User: The target is a bacterial gamma-butyrobetaine hydroxylase-like N-terminal domain-containing protein.

Target sequence: MEDQGRVTPAEIRQVDEQTFGITWQDGHKSKYPCDLLRLSCPCAACVDELTGKRQVTPDAIPKDIHPLRIQSVGRYGIQIRWSDQHSTGIYTFDFLRELCLCTVCKGGEKCQN

Starting binder: RLKRRYRKKEPPPVVFKDEDGYWKMVQAYELGAYRDDDGNYYNVYAAEDGDQYIIAFINAENDNDYVLRFDDEDEMDERVDSIEFLN

Folding the sequences together gives this model.
């Protein structure tokens, strides 16, 4: 099943103090700066439900932001408690695959709101 | 591959902090709940991590997670048998 391997992790690990990595079952490898993940949190406190606008700016996010705790959510995602105490976002694996900035997935394109 | 005794229903993957202080996720199988002598409560899991077998003690309420590592599955089995799981 080609599309299942694209959004099913084979390995997830923090690569360094500020970088989170996923190796997917299709063999692709994604790396995510922690500040990008924090900025991209999809929860209702970070994204206005009525307008879809991001409520958090890059300037509000500490440069040394890092995960304090990570927990699986069912078989489809993770929840991250951040060092700024933000913990309400659930990052699904398909959301994480769409967020990948590598040249194959995005050609370096950043997320748009 | 973990023995049949460990592979029950498809549990969610387990995330823990590795020896290097970084977070890692593995496929794991729930063994039960355990309370240590200090009163800490853990959900306990068996997993494979590379060439090793692990027992992960996961406390959802704080950062007291820890992992026991074994090169031999029979050694892990003996340690699992010694754990007094809660009902």
């Amino acid at each position: 099943m080609e599309d299942q391997g694209r959004v099913t992790p084979a390995e997830i690990r923090q690569v360094d103090e500020q970088t989170f990595g996923i190796t997917w079952q299709d063999g692709h490898k994604s790396k995510y700066p922690c500040d990008l993940l924090r900025l991209s949190c999809p929860c209702a406190a970070c994204v206005d439900e009525l307008t879809g606008k991001r409520q958090v700016t890059p300037d509000a996010i500490p440069k040394d932001i890092h995960p304090l705790r990570i927990q699986s959510v069912g078989r489809y995602g993770i929840q991250i408690r951040w060092s700024d105490q933000h913990s309400t976002g659930i990052y699904t694996f398909d959301f994480l695959r769409e967020l990948c900035l590598c040249t194959v997935c995005k050609g370096g394109e950043k997320c748009q709101n | 591959r973990l023995k049949r005794r460990y592979r029950k229903k498809e549990p969610p993957p387990v995330v823990f902090k590795d020896e290097d202080g970084y977070w890692k996720m593995v496929q794991a199988y729930e063994l039960g709940a355990y309370r240590d002598d200090d009163g800490n409560y853990y959900n306990v899991y068996a997993a494979e991590d590379g060439d090793q077998y692990i027992i992960a003690f996961i406390n959802a309420e704080n950062d007291n997670d820890y992992v026991l590592r074994f090169d031999d599955e029979d050694e892990m089995d003996e340690r699992v048998d010694s754990i007094e799981f809660l009902n």

All structures and binding effects here are predicted rather than measured.

What do the binder substitutions Tyr22→Ala, Trp23→Ile and Met25→His do? On the target, Tyr22 lies along Gln14 through Glu17, Trp23 contacts Gln14 and Pro67 through Ile70, and Met25 touches Ile12 and Phe93.

Model: They are predicted to impair binding, and the variant cannot be placed reliably. Trp23 and Met25 sit on a strand that pairs with the target's backbone, so losing nonpolar bulk probably weakens that anchor, though no single substitution can be blamed. The starting design remains the parent, the best so far.

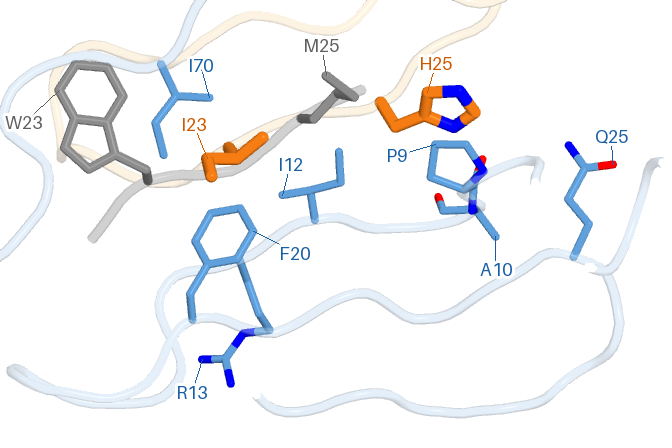
Trp23→Ile and Met25→His near target Ile12, Phe20 and Ile70, with old side chains gray, new ones orange and target residues blue. Each close-up shows one of several predicted models, with close polar atoms joined by dashes; the text goes by what most predictions agree on, which may be fewer bonds.

User: What about Lys8→His, Pro12→Gln and Tyr22→Arg? Lys8 has no lasting contact, Pro12 grazes target Arg75, and Tyr22 lies along target Gln14 through Glu17.

Model: Predicted affinity increases greatly, making this the parent. His8 stays free, Gln12 rests against Arg75, and Arg22 touches Gln14 and hydrogen-bonds to target Val15's backbone. A positive charge may suit nearby Asp16 and Glu17, but the credit belongs to the group.

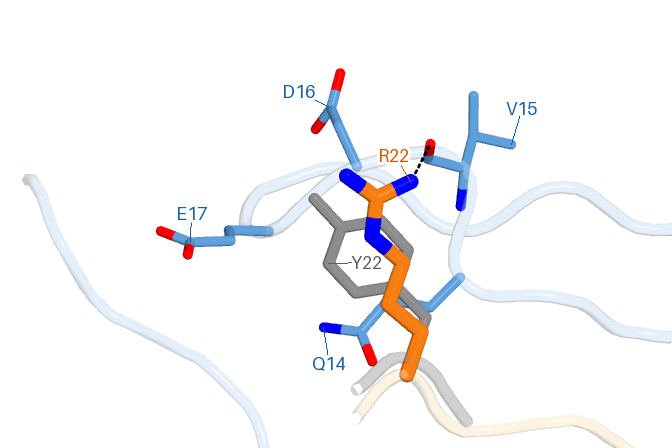
Tyr22→Arg beside target Gln14 through Glu17.

User: And Arg22→Lys, replacing the side chain that bonds to target Val15?

Model: Predicted affinity is about unchanged, so Arg22 stays. Lysine loses that bond but contacts target Gln14 and Asp16, suggesting that either long, positive side chain serves.

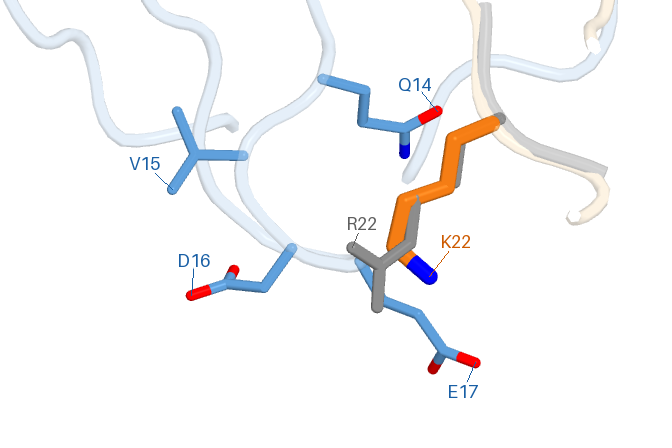
Arg22→Lys beside target Gln14 through Glu17.

User: Loop residue Glu10 now only brushes target Arg75. Does Glu10→Asp matter?

Model: It makes little predicted difference and is not kept. Aspartate also just skims Arg75, so neither acid seems to contribute much.

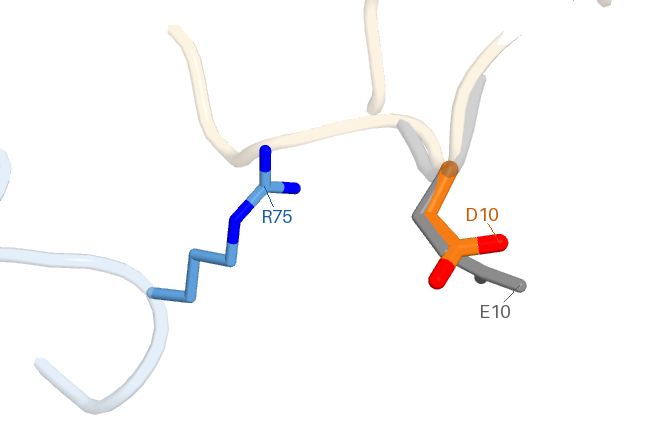
Glu10→Asp near target Arg75.

User: What about Arg22→Tyr with Asp63→Val? Arg22 bonds to target Val15, and loop residue Asp63 forms a salt bridge with target Arg69.

Model: The pair is predicted to impair binding and is dropped. Tyr22 contacts Gln14, Asp16 and Glu17 without the backbone bond, while Val63 hardly reaches Arg69. Losing either favorable charge could explain it.

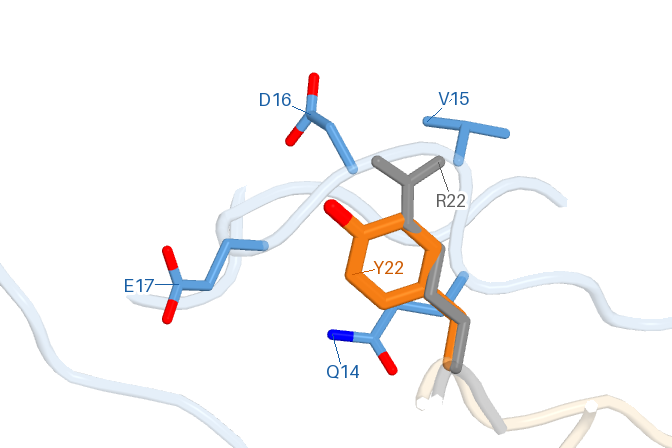
Arg22→Tyr beside target Gln14 through Glu17.

User: Gln12 leans on target Arg75. What does Gln12→Glu do?

Model: Predicted binding holds level, and Gln12 stays. Glutamate rests against Arg75 similarly, with no salt bridge despite the opposite charges.

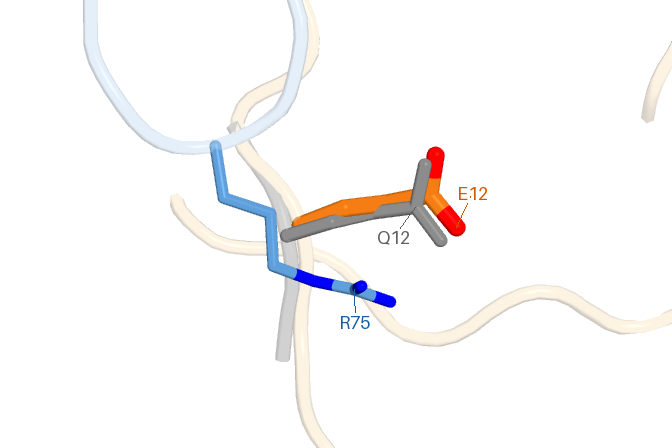
Gln12→Glu beside target Arg75.

User: How about Ala60→Pro and Asn62→Lys, at loop positions with no stable target contact?

Model: They are predicted to improve binding, and both are kept. Pro60 grazes target Gln71, while the backbones of Lys62 and binder Asn59 hydrogen-bond to target Arg69. Proline may stiffen the loop in a useful shape, though its effect is not isolated.

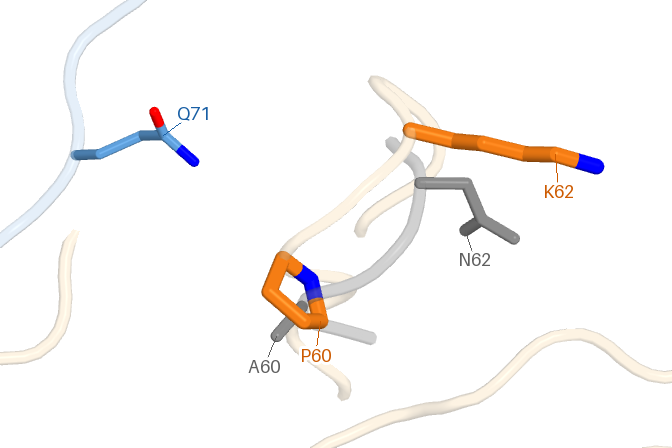
Ala60→Pro and Asn62→Lys near target Gln71.

User: What of Arg22→Trp, Val26→Thr and Lys62→Leu? On the target, Arg22 contacts Gln14 and Val15, Val26 brushes Ala10, and Lys62's backbone bonds to Arg69.

Model: Predicted affinity decreases, so the parent stands. Trp22 lies against Gln14, Asp16 and Glu17 but loses the Val15 bond, Thr26 loses contact, and Leu62 retains the backbone bond. An aromatic ring may again be a poor replacement for Arg22, although the other substitutions could contribute.

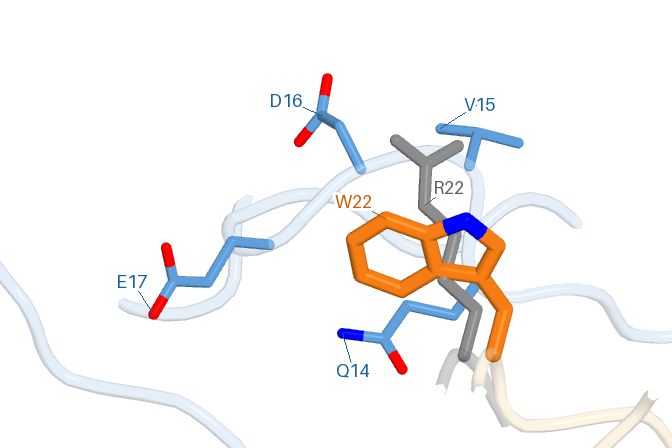
Arg22→Trp beside target Gln14 through Glu17.

User: Gln27, on the pairing strand, hydrogen-bonds to target Pro9's backbone. What happens with Gln27→Trp?

Model: This substitution is predicted to improve binding and joins the parent. Tryptophan preserves the bond and adds contact with target Thr8, Ala10 and Phe93. Its indole probably helps by combining a hydrogen-bond donor with a broad nonpolar face.

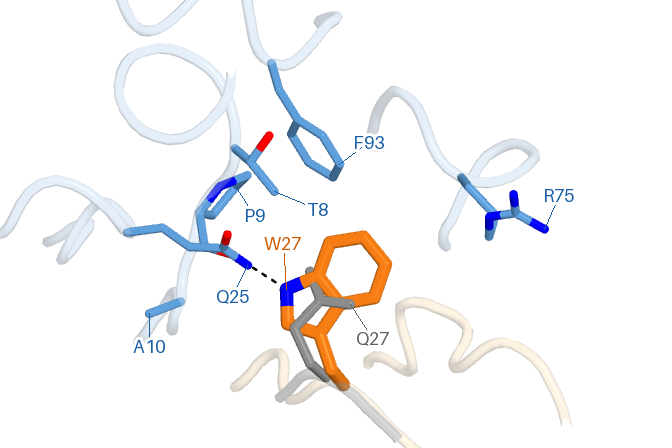
Gln27→Trp among target Thr8, Pro9, Ala10 and Phe93.

User: And Glu10→Ile, Val14→Ala and Ala33→Ile? Glu10 skims target Arg75, and the two strand residues have no lasting contact.

Model: Predicted affinity increases, and all three carry forward. Ile10 and binder Trp27 now both press against Arg75, while Ala14 and Ile33 stay off the target. Covering the arginine's hydrocarbon stretch may help, but effects within the binder's fold are also possible.

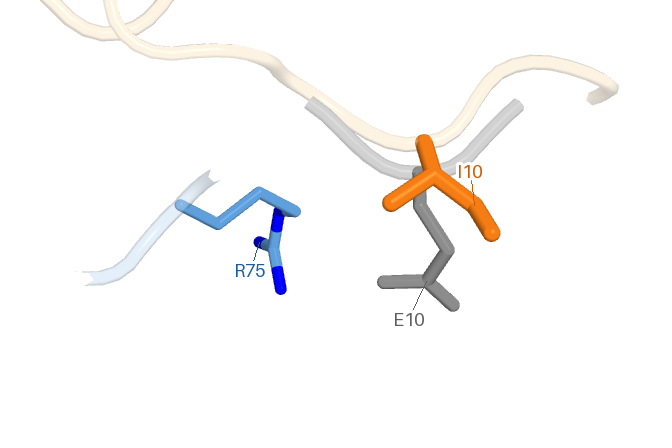
Glu10→Ile beside target Arg75.

User: What about the strand substitutions Gln12→Asp, Val15→Tyr and Lys24→Gln? On the target, Gln12 touches Arg75, Val15 meets Ile70 and Ser72, and Lys24 lies against the like-charged Arg13.

Model: Predicted affinity decreases sharply, and none is kept. The new contacts look attractive: Asp12 forms a salt bridge with Arg75, Gln24 bonds to Arg13, and Tyr15 reaches additional target residues, including Ile12 and Ile78. However, binder Pro13, Met25 and Trp27 lose contact with Ser72, Phe93 and Arg75, respectively. The bulky tyrosine may be displacing its neighbors.

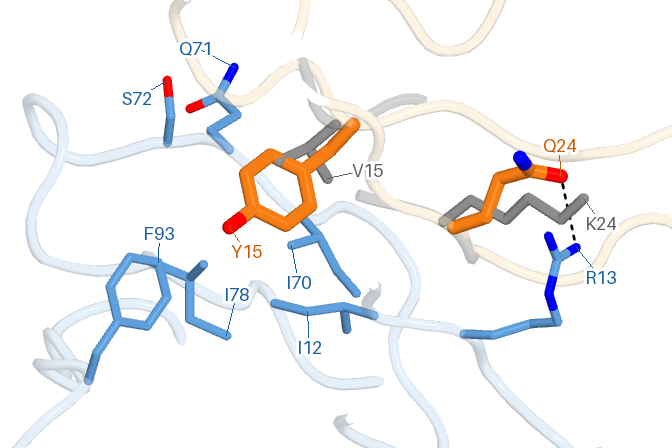
Val15→Tyr and Lys24→Gln near target Ile12, Arg13, Ile70 and Ser72.

User: Does Arg35→Glu matter, at a strand position without steady target contact?

Model: Predicted affinity scarcely moves, and Arg35 stays. Glutamate makes no contact either, so the charge is probably too distant to matter.

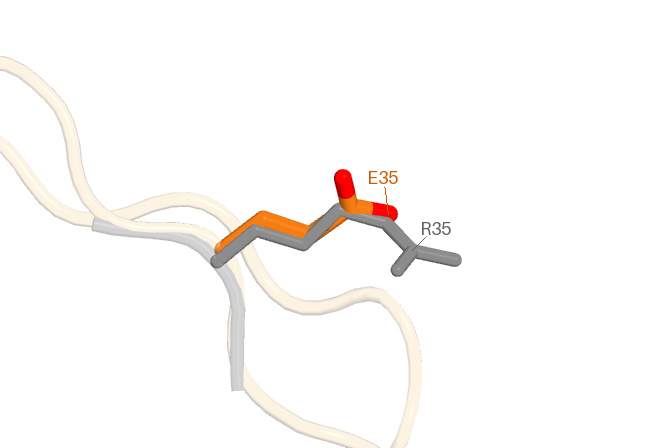
Arg35→Glu, with no target residue close enough to draw.

User: And Ala28→Gly with Ile54→Val, two more strand positions off the interface?

Model: Binding is predicted to be similar, so the parent is retained. Neither new residue reaches the target, and losses elsewhere, including backbone bonds to target Gln71 and Ser72, carry no evident cost.

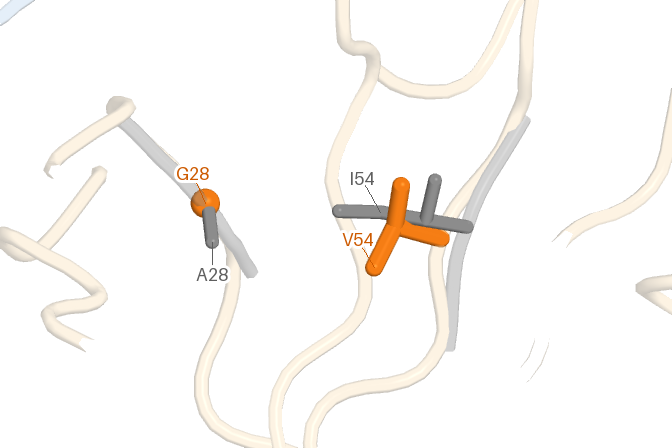
Ala28→Gly and Ile54→Val, with no target residue close enough to draw.

User: How do Val15→Ser, Met25→Tyr and Trp27→Leu fare? On the target, Val15 touches Ile70 and Ser72, Met25 meets Ile12 and Phe93, and Trp27 contacts Pro9, Ala10, Arg75 and Phe93.

Model: They are predicted to impair binding severely and are discarded. No dependable bound structure emerges, so explanations are tentative: serine removes nonpolar surface, tyrosine may crowd the methionine site, and leucine's side chain cannot bond to Pro9.

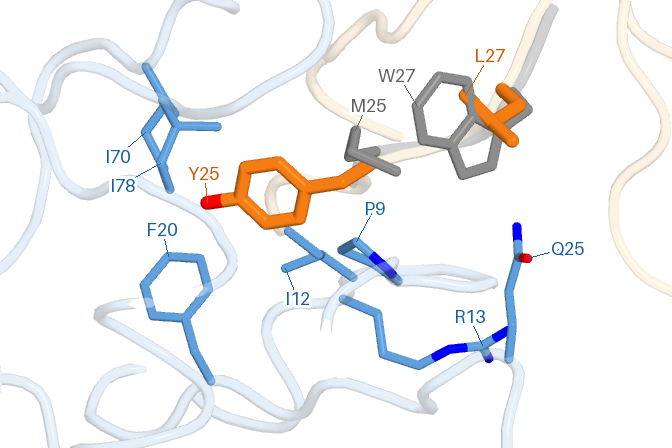
Met25→Tyr and Trp27→Leu, overlaid on the parent's pose near target Pro9, Ile12 and Phe20.

User: Loop residues Asp63 and Asp65 both form salt bridges with target Arg69. What about Asp63→Tyr and Asp65→Tyr?

Model: Predicted affinity decreases, so the aspartates stay. Tyr63 lies against Arg69 and bonds to target Gln71, while Tyr65 grazes target Ile70. That apparently cannot make up for the lost salt bridges and the vanished backbone bonds from binder Pro13, Asn59 and Pro60.

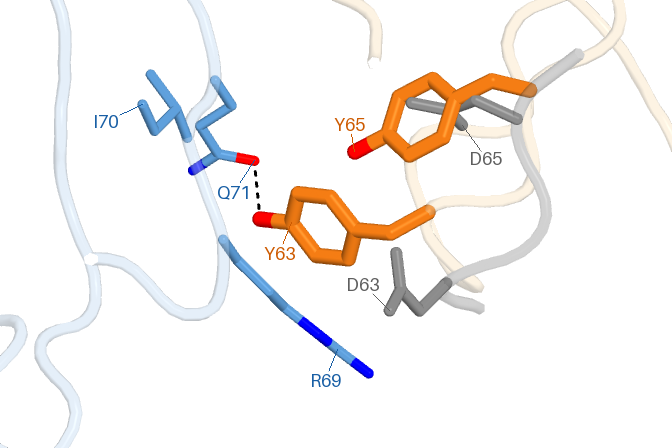
Asp63→Tyr and Asp65→Tyr near target Arg69, Ile70 and Gln71.

User: What of Val80→Ala in a helix and Glu84→Pro in a loop, neither touching the target?

Model: The predicted effect is negligible, and neither is adopted. Both positions remain clear of the interface, which probably explains the tolerance.

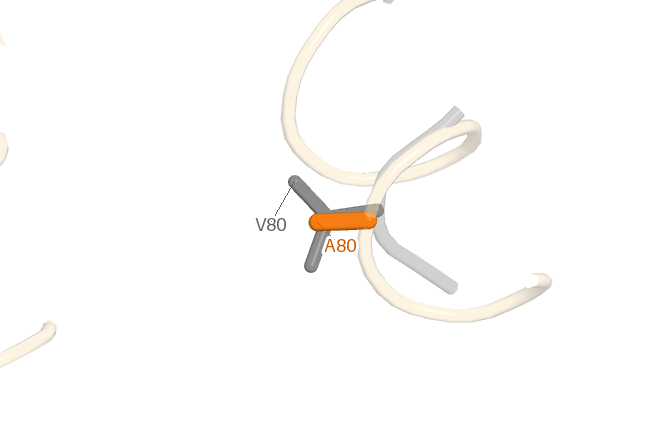
Val80→Ala, with no target residue close enough to draw.

User: And Pro11→Gln, Lys24→Leu and Asp65→Glu? Pro11's backbone bonds to target Arg75, Lys24 lies against target Arg13, and Asp65 pairs with target Arg69.

Model: Predicted binding is comparable, leaving the parent in place. Gln11 keeps the backbone bond, Glu65 keeps the salt bridge, and Leu24 still touches Arg13. Removing the like charge brings no net gain in this combination.

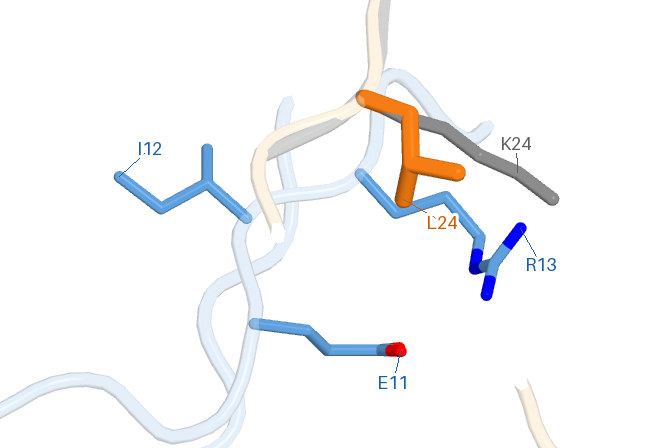
Lys24→Leu near target Glu11, Ile12 and Arg13.

User: What does Trp27→Tyr do? Trp27 bonds to target Pro9 and touches Ala10, Arg75 and Phe93.

Model: It is predicted to impair binding, so Trp27 stays. Tyrosine keeps the Pro9 bond and Ala10 contact but misses Arg75 and Phe93, and binder Ile10 and Gln12 also leave Arg75. The smaller ring seems unable to span this site.

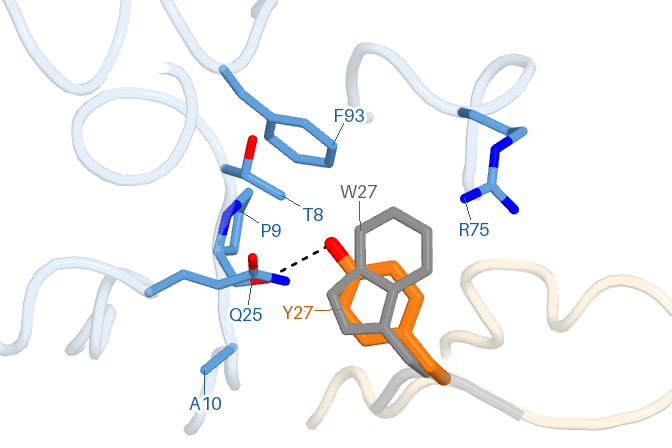
Trp27→Tyr near target Pro9, Ala10, Arg75 and Phe93.

User: Which design is best overall, and what does this target want?

Model: The best carries Lys8→His, Glu10→Ile, Pro12→Gln, Val14→Ala, Tyr22→Arg, Gln27→Trp, Ala33→Ile, Ala60→Pro and Asn62→Lys. Its predicted binding is far better than the starting design's, with a confidently modelled interface.

Final binder: RLKRRYRHKIPQPAVFKDEDGRWKMVWAYELGIYRDDDGNYYNVYAAEDGDQYIIAFINPEKDNDYVLRFDDEDEMDERVDSIEFLN

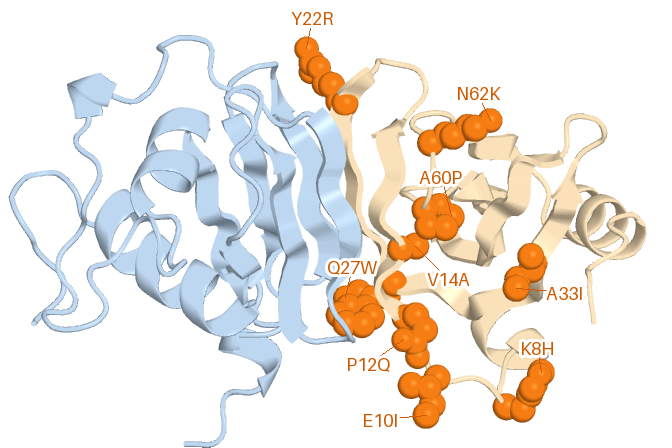
The whole final complex, with the target pale blue, the binder pale orange and the changed side chains as orange spheres.

The predictions favor a binder strand paired with target Ile12 and Gln14, carrying nonpolar Trp23 and Met25. The clearest single preference is tryptophan at binder position 27, which bonds to target Pro9 and reaches Phe93. Position 22 accepts arginine or lysine near target Asp16.

Around this strand, they favor compact, nonpolar Val15 against target Ile70, binder Ile10 through Pro13 along target Arg75, and a Pro60-containing loop presenting acids at 63 and 65 to target Arg69.

The changes to avoid are a smaller ring at 27 and, on the evidence of combined substitutions only, aromatics at 22, tyrosine or serine at 15, replacing Trp23 or Met25, and removing the loop's acids. Extra contacts do not reliably raise predicted affinity when established ones are lost.